# Side-chain changes in a minibinder against peptide deformylase

The target is peptide deformylase from an unclassified Wolbachia.

Target sequence: MPKLPIVIAPDERLVTRASEITEITDKIKELVNNMFETVEYADGFGLASVQIGVLKRVFVTRIPQEYQDEEPQYQSIGSFCMINPEITELSEEQVVLTEGCLSIPEQSHEIKRPKYLTVKYKDLDNVEQMMKASGWLARCIQHELDHLNGILYIRHLSKLKYDMAMKKAQKIKKQYE

Starting binder: MTKEERLARRAYRRMLYAIGQLPEEEQEEARREFLEAYRRGDFEEAIRIAKRIIEKVGPYPIF

Folding the sequences together gives this model.
């Protein structure tokens, strides 16, 4: 079962900006395959490479079909590999959704973020893709891109709530070691 | 570890995420209910408990 240990906050790798991928090598393809297997095993909706200790700008999504929304002009589900992703457009309209993170076990928080986005990225065939996303896929993309920028989702909380969440995360991390 | 025990542990992790925004008392009750079944080795019942609690709170993704 090829999976890597998931990095648990607090950890320097989770607050470090990941590096651009300049060439899609066999090693990158192997990394992405491992990421898909890891996120499926963990029953997650997304995984950024930094969460398995690899500081490269790639994440994967895994939004199951039952989460398809009623926005036909947008993508709201699916399994995607996004290399060097860039959000080129964010809606002014925002939505509050509860998020959890594989790297911050046993916590969830309500997070307000833009409802829709457009993302530009490279796929594994080095083809540039443009996608308009909604629903849980849009939320996932924003969460995973934050990881690549060294930003944990609890940064969206007030300073006090952030500090409490990190203190709780540190206590929980010791249980996982 | 058996397949059933692995599935029960997976269900527990999902439950803990789901209840993580609830008041502490409610979180403790959910954990206690699950763990009573898990500790006696009734992994199918533990899984049913976790799924019921997740469904009551509402689904949420883990990223």
């Amino acid at each position: 079962m090829p999976k890597l240990p998931i990095v648990i906050a607090p950890d320097e790798r989770l607050v470090t900006r990941a590096s651009e991928i300049t060439e899609i090598t066999d090693k990158i393809k192997e990394l992405v395959n491992n990421m898909f297997e890891t996120v499926e095993y963990a029953d997650g909706f997304g995984l950024a490479s930094v969460q398995i200790g690899v500081l490269k700008r790639v994440f994967v999504t895994r939004i199951p079909q039952e989460y398809q929304d009623e926005e036909p002009q947008y993508q709201s589900i699916g399994s995607f590999c996004m290399i060097n992703p860039e959000i080129t457009e964010l809606s002014e309209e925002q939505v509050v959704l509860t998020e959890g993170c594989l790297s911050i076990p046993e916590q969830s928080h309500e997070i307000k973020r833009p409802k829709y986005l457009t993302v530009k990225y490279k796929d594994l065939d080095n083809v540039e893709q443009m996608m308009k996303a909604s629903g849980w896929l849009a939320r996932c993309i924003q969460h995973e891109l934050d990881h690549l920028n060294g930003i944990l989702y609890i940064r969206h909380l007030s300073k006090l709530k952030y500090d409490m969440a990190m203190k709780k995360a540190q206590k929980i991390k010791k249980q996982y070691e | 570890m058996t397949k059933e025990e692995r599935l029960a542990r997976r269900a527990y992790r999902r439950m803990l995420y789901a209840i993580g925004q609830l008041p502490e008392e409610e979180q403790e009750e959910a954990r206690r209910e699950f763990l009573e079944a898990y500790r006696r080795g009734d992994f199918e019942e533990a899984i049913r408990i976790a799924k019921r609690i997740i469904e009551k709170v509402g689904p949420y993704p883990i990223f």

All structures and effects described here are computed rather than measured, and real binding may differ.

## 1. Y17I+A18N

With Y17I+A18N, the binder is predicted to bind less tightly than its parent, the starting design. In the binder's first helix, Tyr17 lies against target Gly100, Cys101 and Pro105 and hydrogen-bonds to the Cys101 backbone, while Ala18 only grazes target Ser108. The mutant cannot be placed reliably, and either change could be responsible.

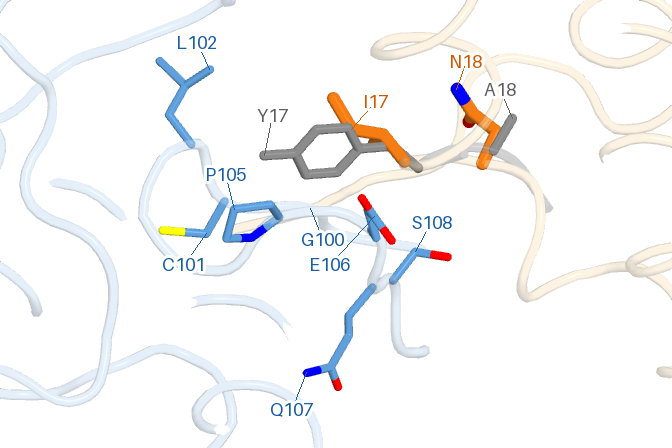
Y17I+A18N overlaid on the parent's pose near target Cys101, Pro105 and Ser108, with old side chains gray, new ones orange and target residues blue. In every panel, a dashed line is a polar contact in that particular model; the text follows the consensus of the predictions, so the two can differ.

## 2. R10E

Carrying R10E, the design is predicted to be a weaker binder. Binder Arg10 hydrogen-bonds to the backbone of target Glu40 and rests against Asp43. Glutamate cannot donate that bond and brings negative charge to an acidic patch, which may explain why no dependable pose emerges.

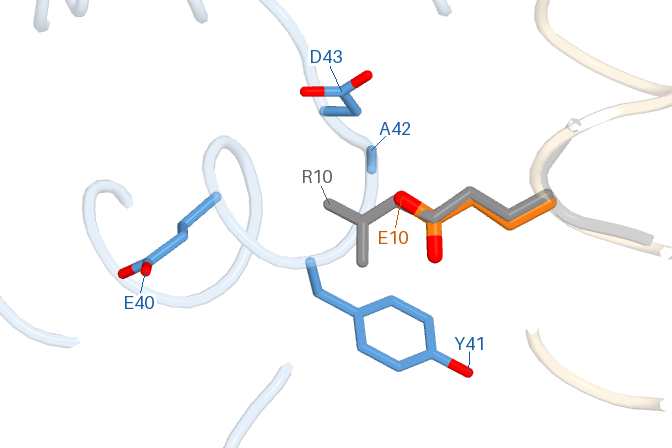
R10E overlaid on the parent's pose beside target Glu40 and Asp43.

## 3. R10W+A18L

R10W+A18L is expected to weaken binding. The binder again gives up the positive charge of Arg10, and gains bulk near target Ser108. Its placement becomes uncertain, so the two effects cannot be separated.

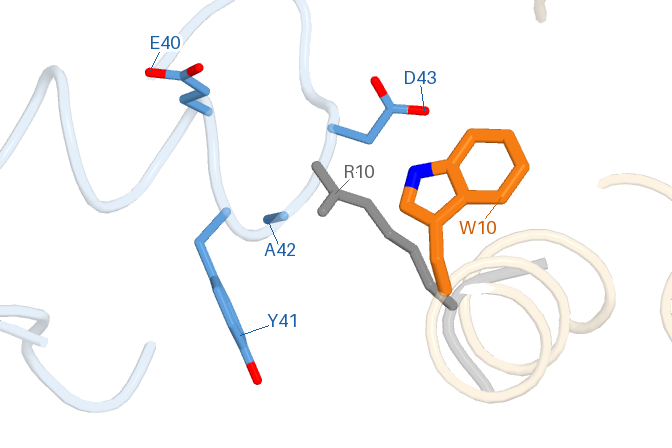
R10W overlaid on the parent's pose beside target Glu40 to Asp43.

## 4. E33R+I62V

E33R+I62V destabilizes the modelled complex. Glu33, in the binder's second helix, has no persistent target contact, whereas Ile62, in its C-terminal tail, lies against target Cys101 and Leu102. Valine might fill that space less well, but there is no trustworthy pose to confirm it.

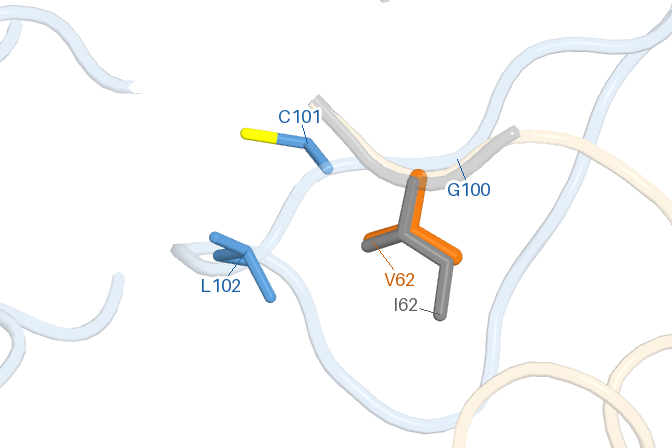
I62V beside target Gly100, Cys101 and Leu102.

## 5. R6Y+R13Y

If R6Y+R13Y is introduced, predicted binding improves. Both binder arginines contribute little contact, but Tyr6 now meets target Tyr41, and Tyr13 covers target Leu4, Pro5 and Tyr41. Aromatic rings plausibly suit this largely nonpolar patch better. The pose shifts, bringing binder Tyr12 against target Tyr176 and moving binder Arg14's hydrogen bonding from the target's Asp43 backbone to that of Glu40 and Tyr41. This mutant becomes the parent.

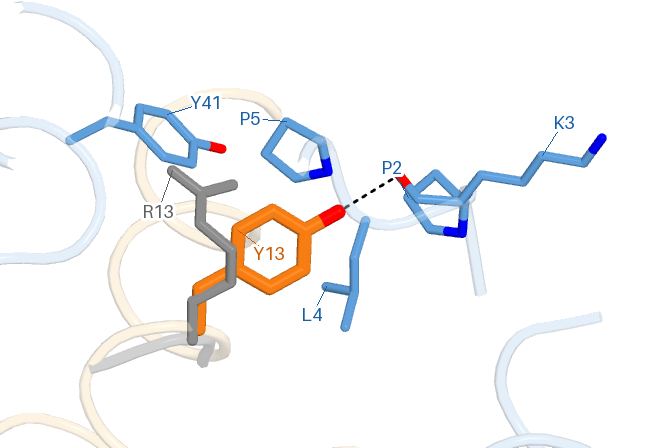
R13Y near target Leu4, Pro5 and Tyr41, with the old binder overlaid on the new pose.

## 6. Y17I

The predicted effect of Y17I alone is unfavorable. In this parent, binder Tyr17 touches target Leu102 and Pro105 and hydrogen-bonds to the Leu102 backbone. Isoleucine has neither the reach nor the hydroxyl, a likely reason the mutant finds no convincing pose.

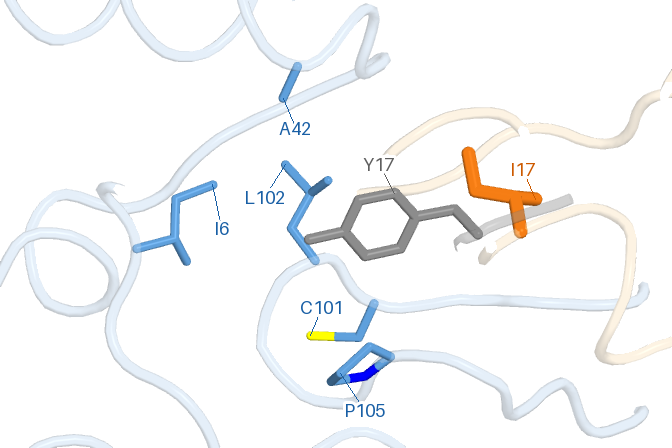
Y17I near target Cys101, Leu102 and Pro105.

## 7. Y6N+P61F

With Y6N+P61F, the binder appears to hold less tightly in the model. Binder Asn6 scarcely reaches target Tyr41, and binder Arg14 loses its bonds to the target backbone. In the tail, Phe61 keeps proline's contacts with target Phe45 and Trp136 and adds Tyr67, yet the pair still fares worse.

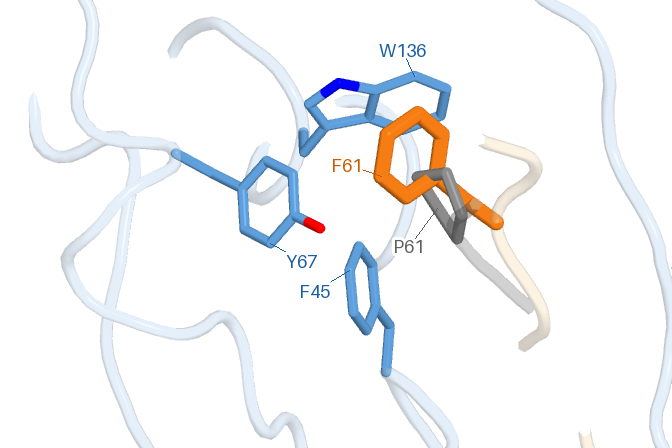
P61F among target Phe45, Tyr67 and Trp136.

## 8. Y12F+Y38F

Carrying Y12F+Y38F, the design is predicted to be a stronger binder. Binder Phe12 retains target Tyr176 and exchanges Met1 for Pro2 and Leu4, while Phe38, in the second helix, settles against target Pro2. Shedding hydroxyls may make the rings easier to bury against these nonpolar residues. Both changes pass to the new parent.

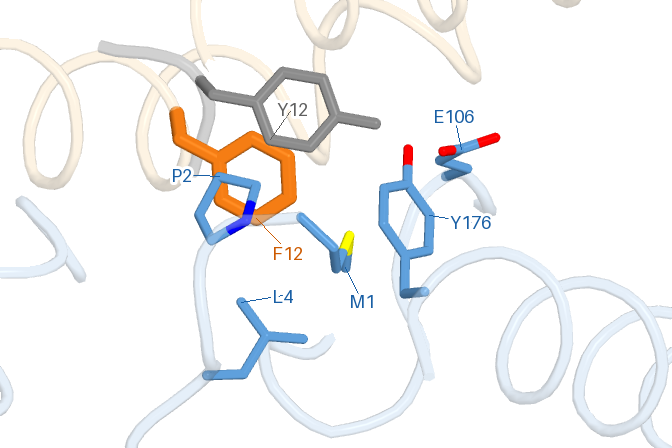
Y12F near target Met1, Pro2, Leu4 and Tyr176.

## 9. Y17I+G20T

Y17I+G20T makes predicted binding weaker. Binder Tyr17 has no lasting contact in this parent, and Ile17 only brushes the target. Binder Thr20 meets target Glu106 and Gln107 and hydrogen-bonds to Ser108, while binder Gln21 loses its bond to that serine. These contacts do not clearly explain the decline.

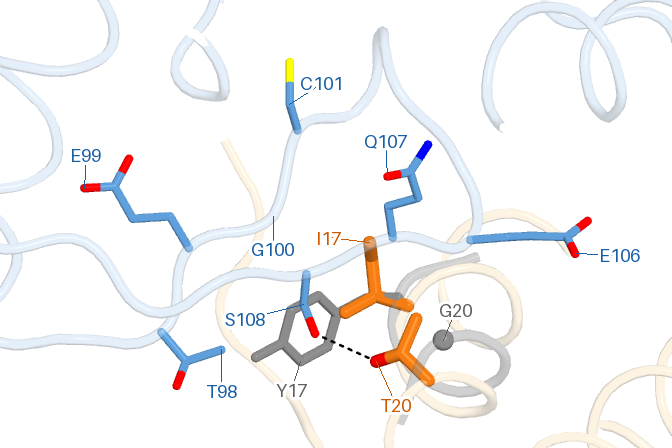
Y17I+G20T beside target Gly100, Cys101 and Glu106 to Ser108.

## 10. F34Y

F34Y leaves the modelled complex about as stable as before. Phe34, in the binder's second helix, skims target Pro2, and tyrosine makes no consistent contact. The position seems peripheral, and the parent is kept.

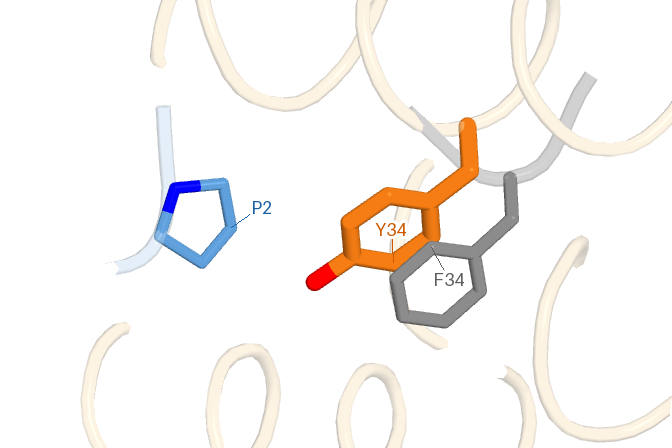
F34Y near target Pro2.

## 11. Y17W+R31P

If Y17W+R31P is introduced, the forecast is a large impairment. Binder Arg31 forms a salt bridge with target Glu106, hydrogen-bonds to Gln175 and leans on Tyr176. Proline loses all of this and may distort the second helix. Binder Trp17 reaches target Thr98, but the pose shifts and binder Phe12 leaves target Pro2 and Leu4.

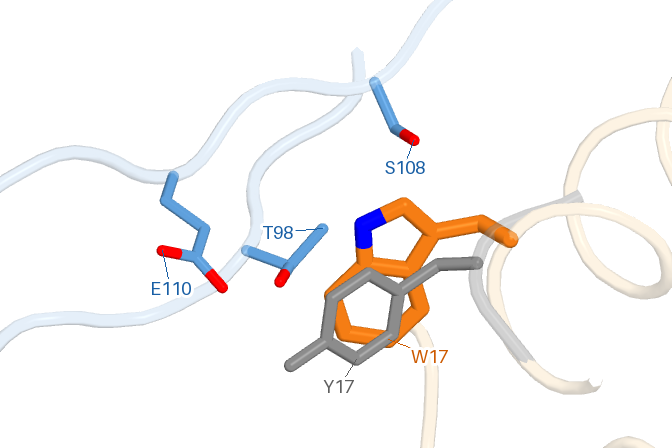
Y17W near target Thr98 and Ser108, with the old binder overlaid on the new pose.

## 12. R14A+F63L

The computed effect of R14A+F63L is roughly neutral. Binder Ala14 gives up arginine's contact with target Asp43. Leu63, the binder's last residue, occupies the same pocket as phenylalanine, lined by target Phe45, Glu99, Trp136, Arg139, Cys140 and His143. An aromatic ring therefore seems dispensable here, although the changes could offset each other. Neither is retained.

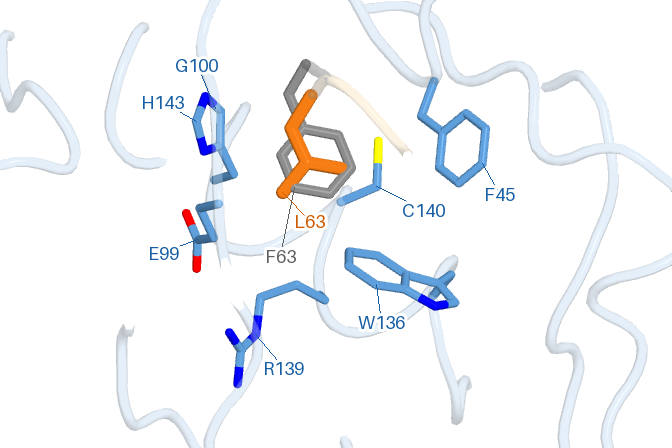
F63L among target Phe45, Trp136, Arg139, Cys140 and His143.

## 13. R10Y+R31K

With R10Y+R31K, the binder is expected to bind far less tightly. Binder Tyr10 spreads beyond target Tyr41 to Leu4 and Ala42, while binder Tyr13 loses target Pro5 and Tyr41, suggesting that the rings compete. Binder Lys31 preserves the salt bridge to target Glu106 but not the contacts with Gln175 and Tyr176. Either loss could matter.

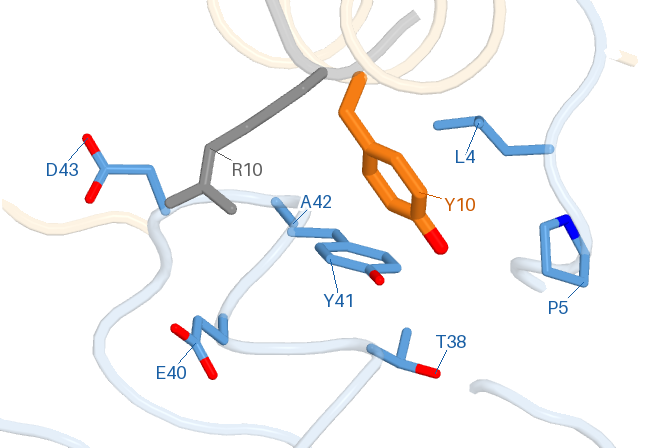
R10Y near target Leu4, Tyr41 and Ala42.

## 14. L16I+I62A

Carrying L16I+I62A, the design is predicted to be a weaker binder than its parent. Binder Ile16 reproduces leucine's contacts with target Pro105 and Glu106. Binder Ala62 keeps the backbone bond to target Phe45 and still touches Leu102, but no longer reaches Gly100 or Cys101. That lost packing is the likelier cause, though it is not isolated.

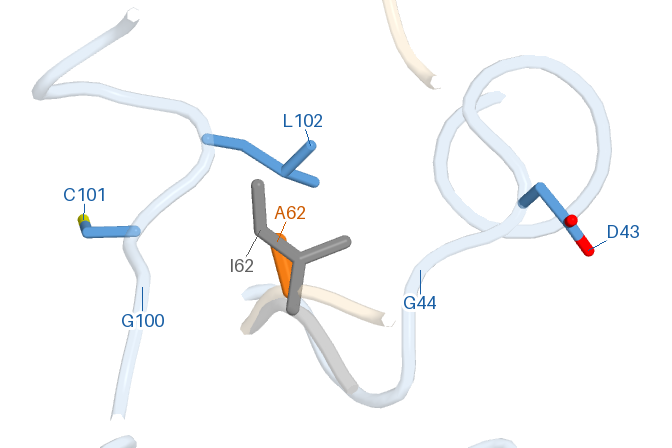
I62A beside target Gly100, Cys101 and Leu102.

## 15. Y6D+R31N

Y6D+R31N is predicted to weaken binding. Binder Asp6 makes only glancing contact with target Tyr41. Binder Asn31 still hydrogen-bonds to target Gln175, but is uncharged and shorter than arginine, and forfeits the Glu106 salt bridge and the Tyr176 contact. Both changes plausibly contribute.

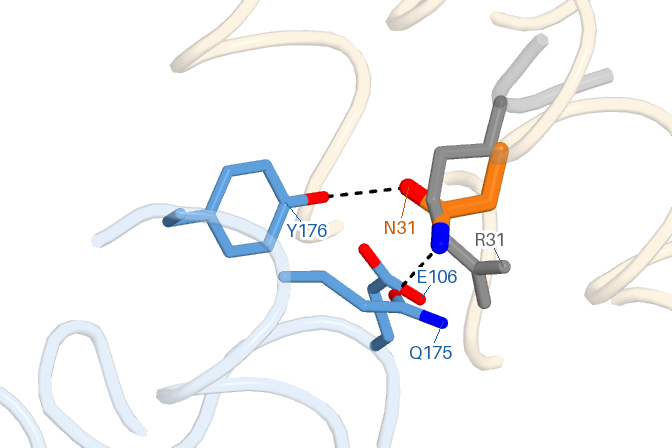
R31N near target Glu106, Gln175 and Tyr176.

## 16. R9L

R9L greatly stabilizes the modelled complex. In the binder's first helix, Arg9 hovers at the edge of target Pro2, Lys3 and Tyr41, whereas leucine nestles against Pro2 and Tyr41. Binder Tyr13 also gains packing and a hydrogen bond to the backbone at target Ile6. The benefit probably comes from covering nonpolar surface and perhaps from removing a positive charge near target Lys3. It comes even though binder Arg14 approaches the like-charged target Arg62. This mutant becomes the parent.

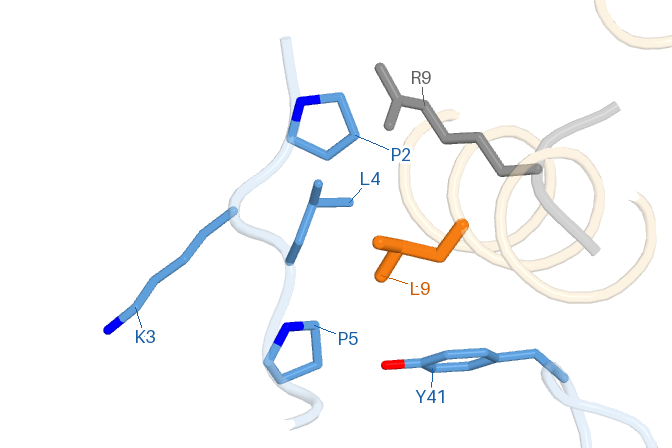
R9L near target Pro2, Lys3 and Tyr41.

## 17. Y60Q+I62V

If Y60Q+I62V is introduced, predicted binding falls sharply. Neither residue at binder position 60 holds a stable target contact, and binder Val62 keeps isoleucine's partners, target Phe45, Gly100, Cys101 and Leu102. The contacts leave this large loss unexplained.

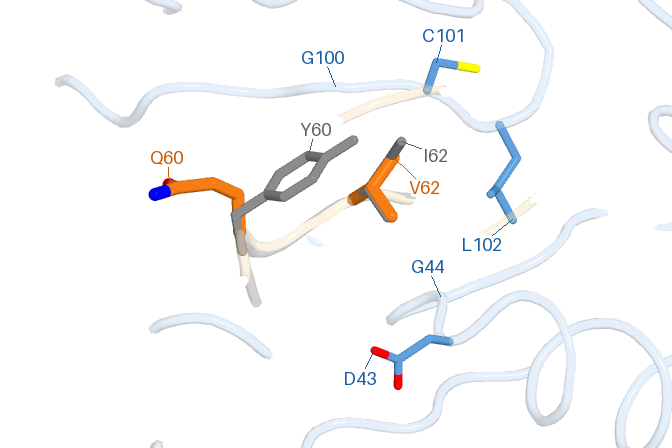
Y60Q+I62V near target Gly100, Cys101 and Leu102.

## 18. L9R+Y13R

The expected effect of L9R+Y13R is strongly unfavorable. Binder Leu9 and Tyr13 together cover target Pro2, Leu4, Pro5, Ile6, Tyr41 and Ala42. With both arginines restored, the binder has no reliable placement, consistent with this patch preferring uncharged, hydrophobic partners.

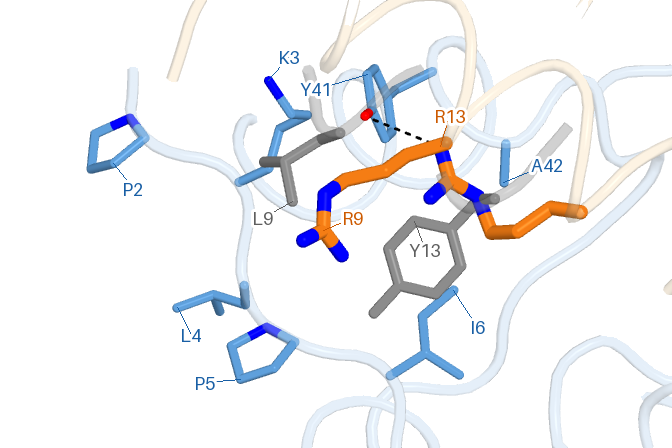
L9R+Y13R near target Pro2 to Ile6, Tyr41 and Ala42.

## What the target asks of a binder

The best design is mutant 16, which carries R6Y+R9L+Y12F+R13Y+Y38F. It is predicted to bind far better than the starting design, with a confidently modelled interface.

Final binder: MTKEEYLALRAFYRMLYAIGQLPEEEQEEARREFLEAFRRGDFEEAIRIAKRIIEKVGPYPIF

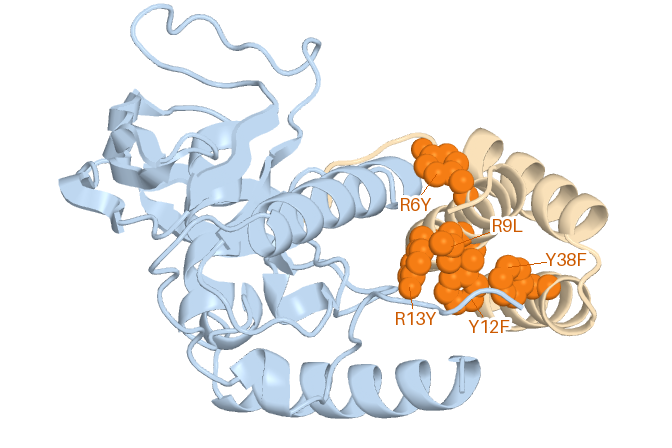
The final complex, with the target pale blue, the binder pale orange and side chains that differ from the start shown as orange spheres.

The predictions favor hydrophobic coverage of the target's N-terminal segment and Tyr41. On the binder, this means leucine at 9, the only gain traced to a single change, and aromatic rings at 6, 12, 13 and 38, which arrive in pairs.

They also favor keeping binder Tyr17 against target Leu102 and Pro105, Arg10 by target Tyr41 and its acidic neighbors, and Arg31, whose length and charge link target Glu106 with Gln175 and Tyr176. The binder's tail bonds to the target backbone at Phe45 and Gly100. It appears best served by isoleucine at 62 and a large hydrophobic residue, phenylalanine or possibly leucine, at 63.

The predictions argue against arginine at binder position 9, glutamate at 10 and isoleucine at 17. With less certainty, because the evidence comes from paired changes, they also disfavor small polar residues at 6, aromatic rings at 10, arginine at 13, replacing Arg31 and shortening Ile62.